The binder covered a surface of a bacterial RNA methyltransferase where strands and loops brought together a patch of methionine and aromatic side chains. Arginines and lysines accompanied this patch, along with a glycine-rich loop whose backbone was open to hydrogen bonding.

Target sequence: MVQRIAALLPDAEQRRMFGGRAFFADGNMLVCVRKDESLMVRVGAADYEAALAEPGVGPCDGTGRPMRGWVVVRPASLEGDALAHWVGRASAFVATLPPK

The binder was a nanobody of 122 residues, starting from this sequence: QVQLQESGGGLVQPGGSLRLSCSASGSDFMIDSMGWYRQALGKQRELVANIDLGGDTEYIDSVKGRFTISRDNAKNMVYLQMNSLKPEDTAVYFCNAKAYPVGDLETAHNYWGQGTQVTVSS

The two are predicted to dock like this:
């Protein structure tokens, strides 16, 4: 999975985080590949409820509660063009943020 | 803010065992790694063991085969099982967590407990 995302985000900075691999655009994290191949995706607060309603999507838990604006997509929901769809949603949101 | 609370320290004879526990509490952060450091009297604090969110572990050489770190991610707990304890293991043991605020997953913060004394009597 990391190689597929790197091909979609050739300029993204990568960091080892959360037991997996995180991808950054201009200092903002957009996705993180977990050890189980699930994907943390930053969709933002406005898209959060819509993203949660999609198949194979669940909340991204912080310390005992969901982090609003972040979802986790199961590996089975990332096959084919679905990965590019989710990476694209994260990229679109992060593009609205100031560089860090 | 993350708050860490250790327990399980005490006095034990050489060859004995202790199990340290540490709970992480607070709101609005995501914990990446948890670990144990120790500080003997007159010495600098040193890493003992670390475990990341994925379960990958790291130990200093002097404790390998004797100490086992584990974590319960659902409870934000980390444990250190210490077997075959030696007088040189005598120290204050500190829990550590590397965590990120949920609004800023780009900046890591390190949090420390108050420490728990482990004494291995000769």
């Amino acid at each position: 999975m990391v190689q597929r995302i790197a091909a979609l985000l050739p300029d993204a900075e990568q960091r080892r985080m959360f037991g997996g691999r995180a991808f950054f655009a201009d200092g903002n994290m957009l996705v993180c590949v977990r050890k189980d191949e699930s994907l943390m995706v930053r969709v933002g607060a406005a898209d959060y409820e819509a993203a949660l309603a999609e198949p194979g999507v669940g909340p991204c838990d912080g310390t005992g509660r969901p982090m609003r604006g972040w979802v986790v997509v199961r590996p089975a929901s990332l096959e084919g063009d679905a990965l590019a769809h989710w990476v694209g949603r994260a990229s679109a949101f992060v593009a609205t943020l100031p560089p860090k | 803010q993350v708050q860490l609370q250790e327990s399980g320290g005490g006095l034990v004879q050489p060859g004995g065992s202790l199990r340290l526990s540490c709970s992480a509490s607070g709101s609005d952060f995501m914990i990446d790694s948890m670990g144990w450091y120790r500080q003997a009297l007159g010495k600098q604090r040193e890493l003992v063991a670390n475990i990341d969110l994925g379960g990958d572990t790291e130990y200093i050489d002097s404790v390998k085969g004797r100490f086992t770190i584990s974590r319960d991610n659902a409870k934000n707990m980390v444990y250190l099982q210490m077997n075959s304890l030696k007088p040189e293991d005598t120290a204050v043991y500190f829990c550590n967590a590397k965590a990120y605020p949920v609004g800023d997953l780009e900046t890591a913060h390190n949090y420390w407990g108050q420490g728990t004394q482990v004494t291995v009597s000769s």

Every structure and effect described here was predicted, and none was measured. Residues are numbered sequentially along each chain, without an antibody numbering scheme.

At the start, the binder's CDR1 loop reached from target F18 to T63 and R65, and CDR2 met target F18 and K35. CDR3 laid nonpolar side chains on the patch and paired acidic ones with target R42 and K100. Each mutant was made from the best design so far, called the incumbent, and compared with it.

## Mutant 1: D28Y and L105T

With D28Y and L105T, the binder was predicted to grip the target far worse. D28 had formed a salt bridge with target R65, and L105 had rested against target M29 and W70. The mutant could not be placed with confidence. Losing the charge or substituting a small polar residue for leucine could each have been responsible, and the starting design remained the incumbent.

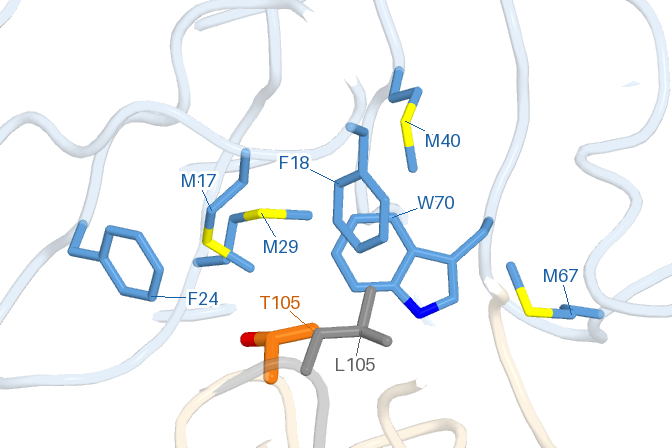
L105T is shown with the old side chain in gray, the new one in orange, and target residues including M29 and W70 in blue. The close-ups each come from a single predicted structure, whose polar contacts are dashed; only those that persist from model to model count as bonds in the text.

## Mutant 2: D52N and Y100W

The predicted outcome of D52N and Y100W for engagement of the target was a large loss. D52 had only grazed target G19, whereas Y100 had lain against target M17 and F18. No reliable pose emerged to show whether the bulkier ring or the missing charge mattered, and both mutations were dropped.

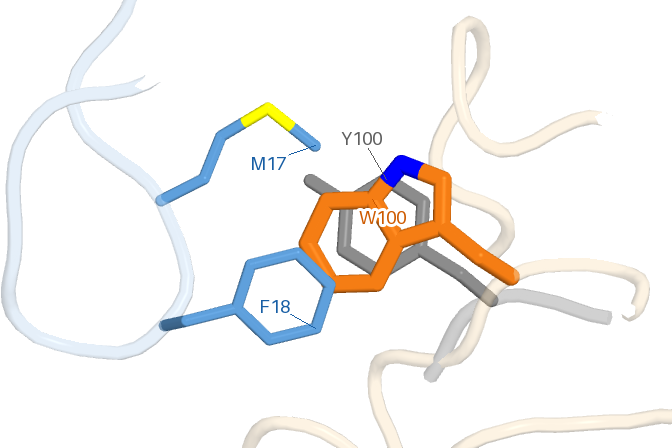
Y100W is shown beside target M17 and F18.

## Mutant 3: M30L and G103P

For M30L and G103P, the model indicated improved binding. L30 kept the methionine's contacts with target F18, M40 and M67. G103 had merely brushed target K100, but P103 made a backbone hydrogen bond to target W70. Binder D104 gained a salt bridge with target R42, while E106 lost its contacts with target F24, N28 and the M29 backbone. Proline may have steadied CDR3, although this pair could not separate the effects. Both mutations entered the incumbent.

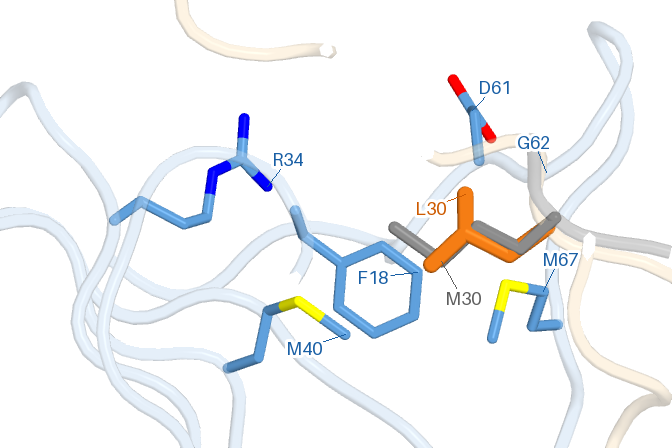
M30L is shown among target residues including F18, M40 and M67.

## Mutant 4: S33V

With S33V, the binder was predicted to grip the target better, and the mutation was kept. Neither residue at this CDR1 position made steady contact with the target, so the contacts did not explain the gain. The branched valine may have influenced the shape of the loop.

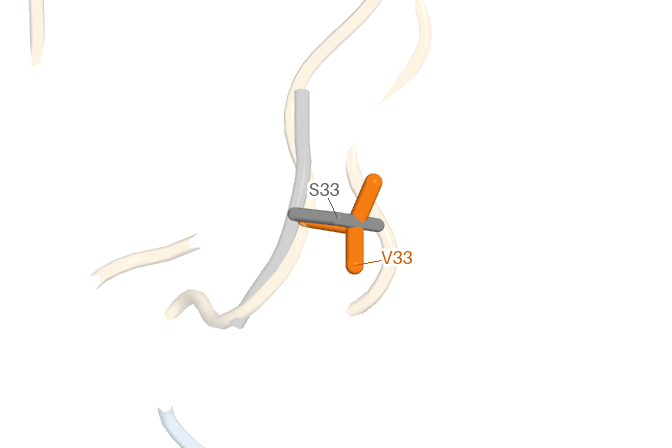
S33V is shown with no target residue close enough to draw.

## Mutant 5: P101A

The computed outcome of P101A for engagement was essentially no change. Neither proline nor alanine at this CDR3 position touched the target consistently, and the ring appeared dispensable. The incumbent retained P101.

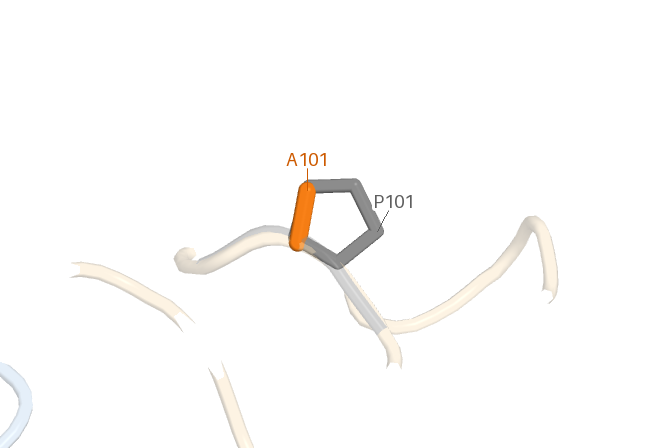
P101A is shown without target residues, none being near enough.

## Mutant 6: G26N and Y100L

Modelling of G26N and Y100L gave severely impaired binding, and neither was kept. N26 stayed at the fringe near target T63, and L100 still met target M17 and F18, but the backbone hydrogen bond between binder F29 and target T63 disappeared. Replacing glycine may have distorted CDR1, or leucine may have been a poor substitute for an aromatic face.

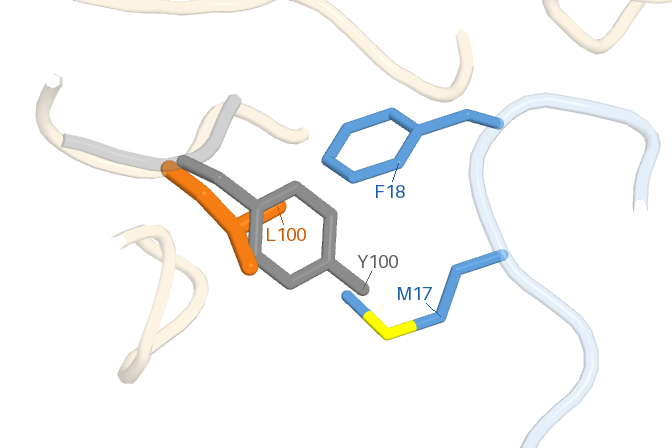
Y100L is shown beside target M17 and F18.

## Mutant 7: L30M

With the reversion L30M, the predicted grip was about the same. In the incumbent, L30 touched target F18 and M67; methionine also reached M40, without evident benefit. Either nonpolar side chain seemed adequate, which pointed to G103P as the likelier source of the gain in mutant 3. L30 stayed.

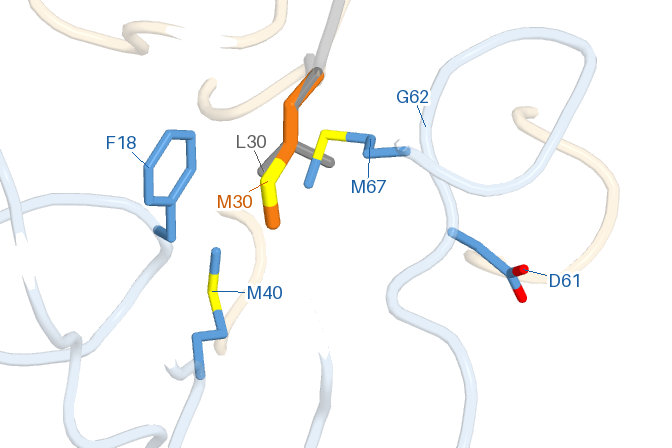
L30M is shown with target residues including F18, M40 and M67.

## Mutant 8: D32Y

The predicted outcome of D32Y was a large loss of engagement. D32 had both leaned on target F18 and hydrogen-bonded to its backbone, and the mutant had no dependable pose. A short carboxylate can accept a bond from a backbone amide at close quarters, an arrangement that the much larger tyrosine probably could not reproduce. D32 was retained.

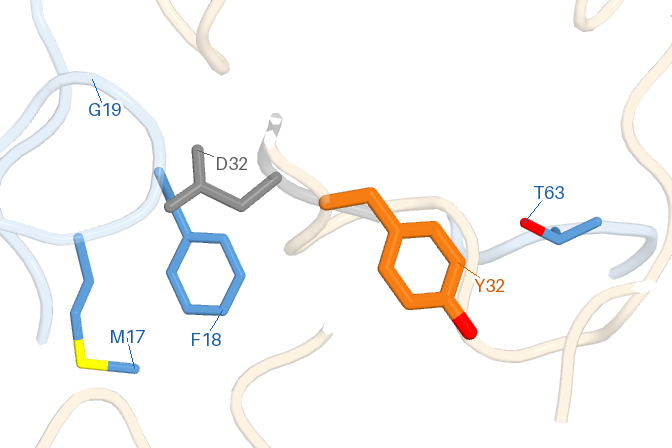
D32Y is laid onto the earlier design's pose, near target M17, F18, G19 and T63.

## Mutant 9: D32K and G54Y

For D32K and G54Y, the model indicated greatly impaired binding, and the incumbent stood. D32 had bonded to the backbone of target F18, and the backbone of G54 to target K35. The mutant's placement was uncertain. Lysine introduced positive charge toward an already basic surface and tyrosine added bulk in place of glycine, so either could have done harm.

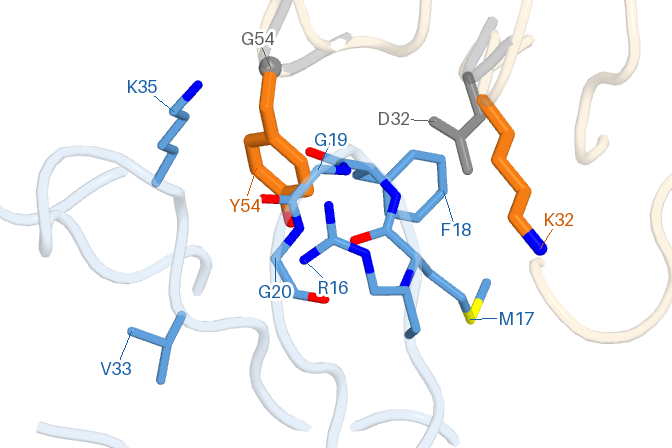
G54Y and D32K are laid onto the earlier design's pose, with target residues including R16, F18 and K35.

## Mutant 10: P103E and E106D

With P103E and E106D, the binder was expected to grip the target worse, and both were discarded. E103 lacked the proline's backbone bond to target W70 and only skimmed R42, and binder D104 lost its salt bridge to that arginine. D106 preserved the bonds to target R15 and K100 and added contact with F24. This pattern suggested position 103 as the cause without isolating it.

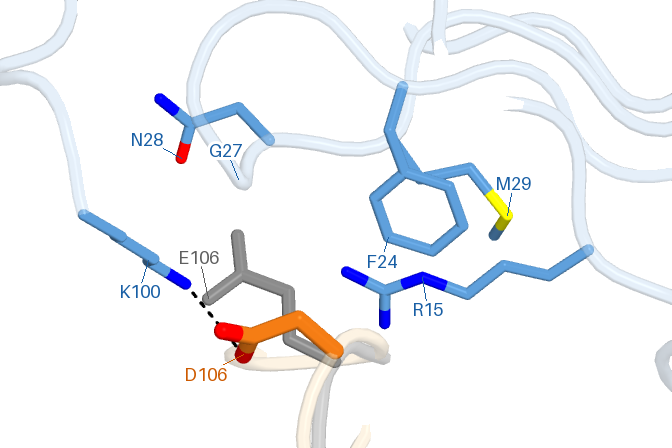
E106D is shown with target residues including R15, F24 and K100.

## Mutant 11: D28Y

The computed outcome of D28Y alone was no appreciable change in engagement, so D28 stayed. In this incumbent the aspartate made only glancing contact with target T63 and R65, as tyrosine did with R65. That tolerance cast suspicion on L105T in mutant 1, although D28 had held a salt bridge in that earlier background.

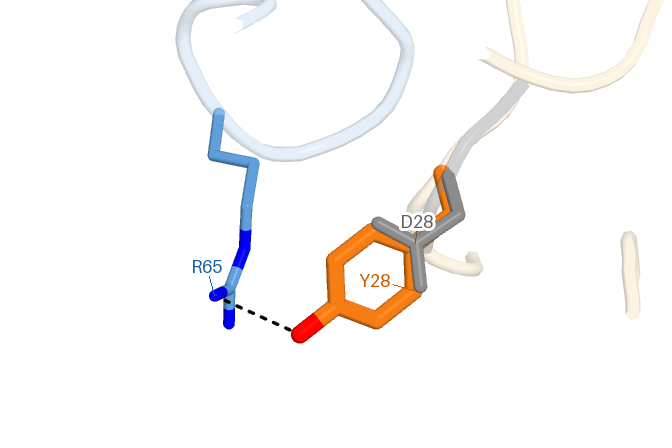
D28Y is shown beside target R65.

## Mutant 12: F29Y and D52L

Modelling of F29Y and D52L gave much poorer binding, and neither was adopted. Y29 still hydrogen-bonded to target T63, but no longer backbone to backbone. D52 had by now formed a salt bridge with target R16, whereas L52 found no steady partner, and binder G54 lost its bond to target K35. The damage could have arisen in either loop.

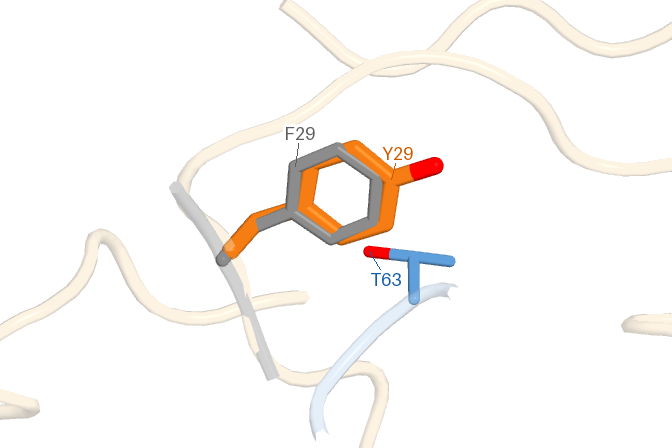
F29Y is shown beside target T63.

## Mutant 13: L105F

With L105F, the predicted grip was worse. L105 had nestled among target F18, M29, M67 and W70, and phenylalanine kept these neighbors while adding M40. The rigid ring presumably fitted the site less well despite touching more of it. Leucine was retained.

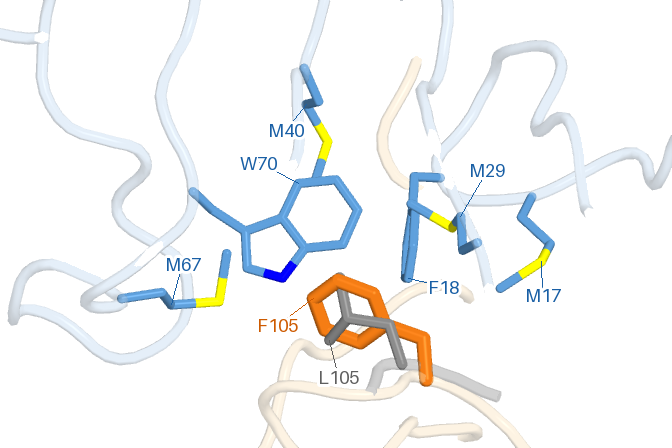
L105F is shown among target M17, F18, M29, M40, M67 and W70.

## Mutant 14: S27L and A108P

The predicted outcome of S27L and A108P for engagement was an improvement, and both passed into the incumbent. S27 had scarcely reached target T63 and R65, but L27 settled against target G64. Binder D28 gained a backbone hydrogen bond to target T63, I31 came to rest on the same threonine, and E106 shifted its packing from target K100 to N28. Position 108 had no steady contact before or after. A closer fit of CDR1 was a plausible cause, though proline might have helped by stiffening CDR3.

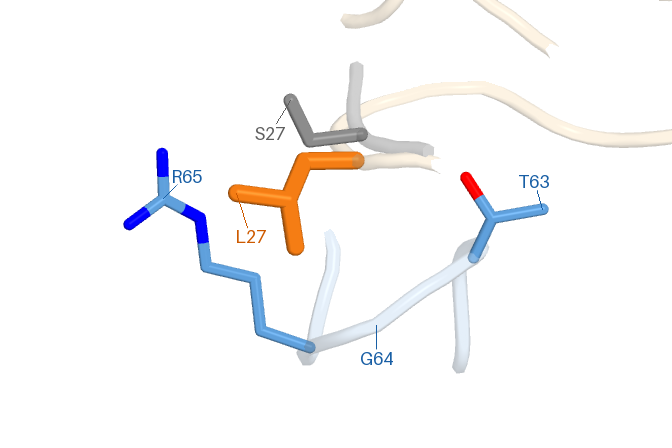
S27L is shown beside target T63, G64 and R65.

## Mutant 15: G54D

For G54D, the model indicated impaired binding. Aspartate touched target G19 and K35 and formed a salt bridge with R34, and binder G26 gained a backbone bond to target T63. However, the backbone bond from position 54 to target K35 was lost. Glycine may have permitted a turn geometry worth more than the new contacts, and it was kept.

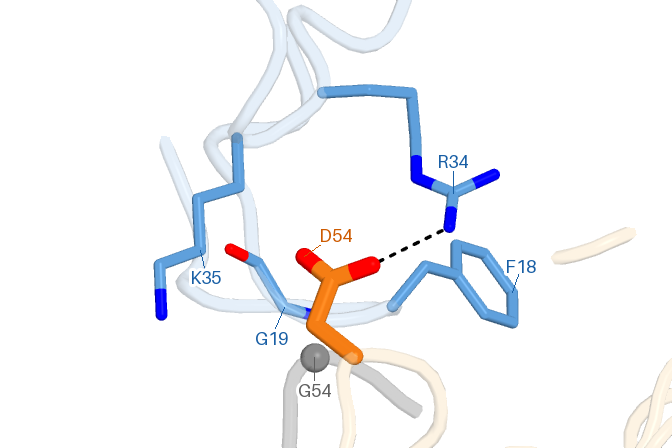
G54D is shown with target F18, G19, R34 and K35.

## Mutant 16: L53P

With L53P, the binder was predicted to hold the target less well, so L53 remained. Proline still met target F18, and binder L30 and E106 gained packing against target M40 and K100, respectively. Yet binder D28 and I31 lost their hold on target T63, suggesting that a constraint in CDR2 had altered the seating of CDR1.

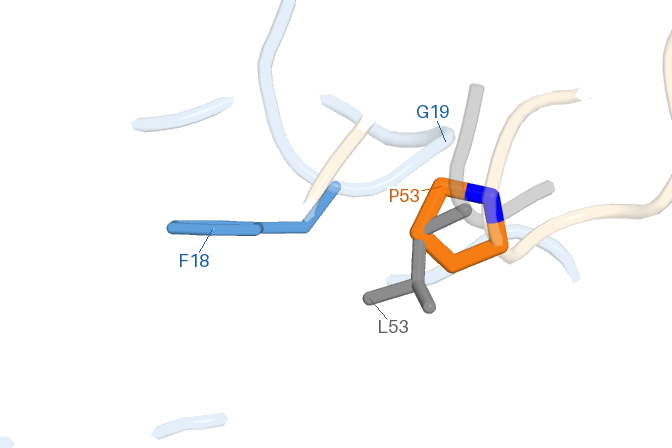
L53P is shown beside target F18 and G19.

## Mutant 17: L30Y and D32V

The computed outcome of L30Y and D32V was a large loss of engagement. L30 had lain against target F18 and M67, with D32 bonded to the F18 backbone, and no trustworthy pose was found after their replacement. Valine's side chain could not supply that bond, and tyrosine may have crowded the patch. The incumbent was unchanged.

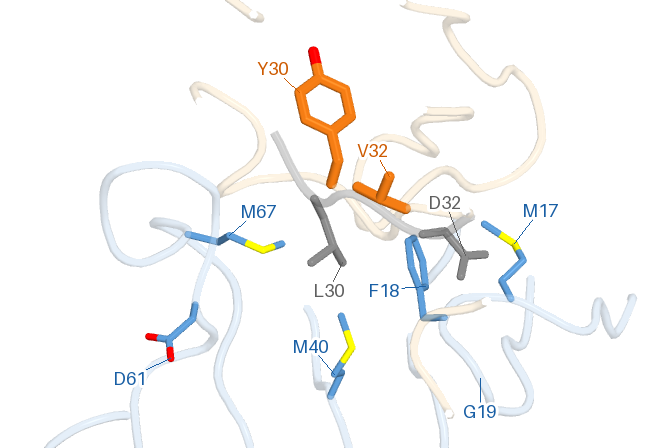
L30Y and D32V are laid onto the earlier design's pose, with target residues including F18, M40 and M67.

## Mutant 18: G26I and L53H

Modelling of G26I and L53H gave severely impaired binding, and both were dropped. H53 kept the contact with target F18. I26 pressed on target T63, which glycine had only brushed, and binder L30 and V102 also met that threonine. Meanwhile, binder D28 and F29 lost backbone bonds to it, and L27 left target G64. Added packing apparently did not compensate, although neither mutation could be singled out.

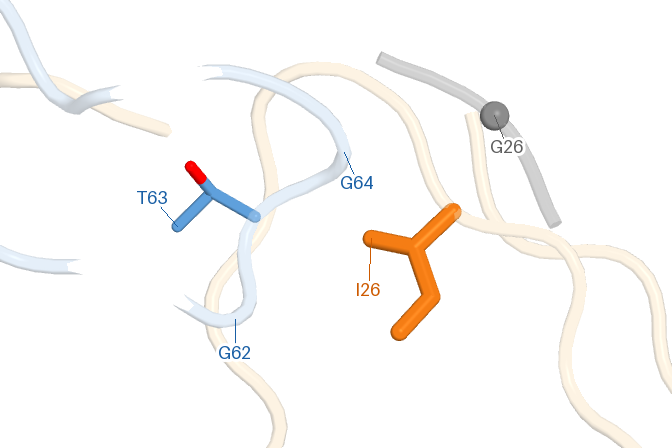
G26I is shown beside target G62, T63 and G64.

## Mutant 19: L27F and Y100E

With L27F and Y100E, the predicted grip was far worse, and neither was kept. L27 had covered target G64, and Y100 target M17 and F18; the mutant could not be positioned reliably. Placing a carboxylate against nonpolar side chains was a likely penalty, but the larger ring at position 27 may have contributed.

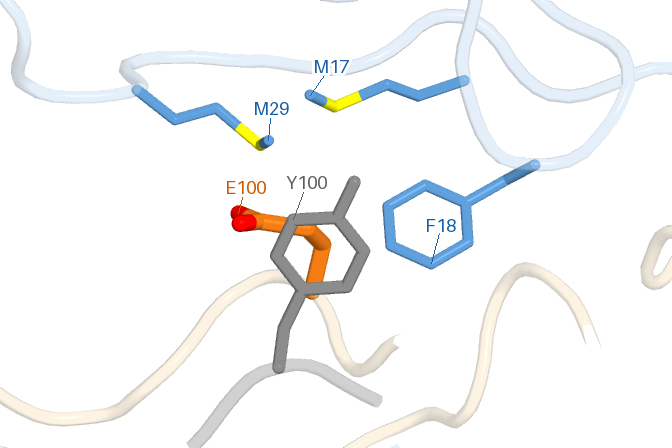
Y100E is shown with target M17, F18 and M29.

## The resulting interface

The best design overall was mutant 14, which carried S27L, M30L, S33V, G103P and A108P. It was predicted to bind far better than the starting design, and its interface was modelled with confidence.

Final sequence: QVQLQESGGGLVQPGGSLRLSCSASGLDFLIDVMGWYRQALGKQRELVANIDLGGDTEYIDSVKGRFTISRDNAKNMVYLQMNSLKPEDTAVYFCNAKAYPVPDLETPHNYWGQGTQVTVSS

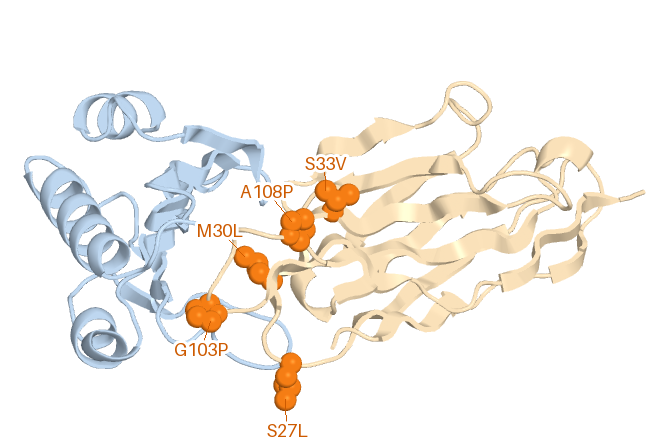
The whole final complex is shown with the target in pale blue, the binder in pale orange, and side chains that differ from the start as orange spheres.

The predictions favored a binder that covered the target's nonpolar patch with side chains of suitable size: leucine or methionine at 30, leucine at 53 and 105, tyrosine at 100 and the unvaried valine at 102. Aspartate at 32 bonded to the backbone of target F18. Every mutant that altered binder position 32 or 100 fared far worse, although only D32Y was tested alone.

Around this center, the favored design set acidic residues against the target's basic ones, with binder D52 and D56 facing target R16, D56 also reaching K35, and binder D104 and E106 facing target R42 and K100. Their individual contributions were not isolated. The backbone of binder residues 28 and 29 paired with target T63, with L27 alongside. Loop shape also appeared to matter, since the predictions preferred glycine at 54, valine at 33 and probably proline at 103, while tolerating tyrosine at 28 and alanine at 101.

The models argued against bulk at 32, phenylalanine and probably threonine at 105, proline at 53, aspartate at 54, and changes that loosened the backbone pairing with target T63. They favored preserving backbone hydrogen bonds and a close nonpolar fit over simply adding contacts.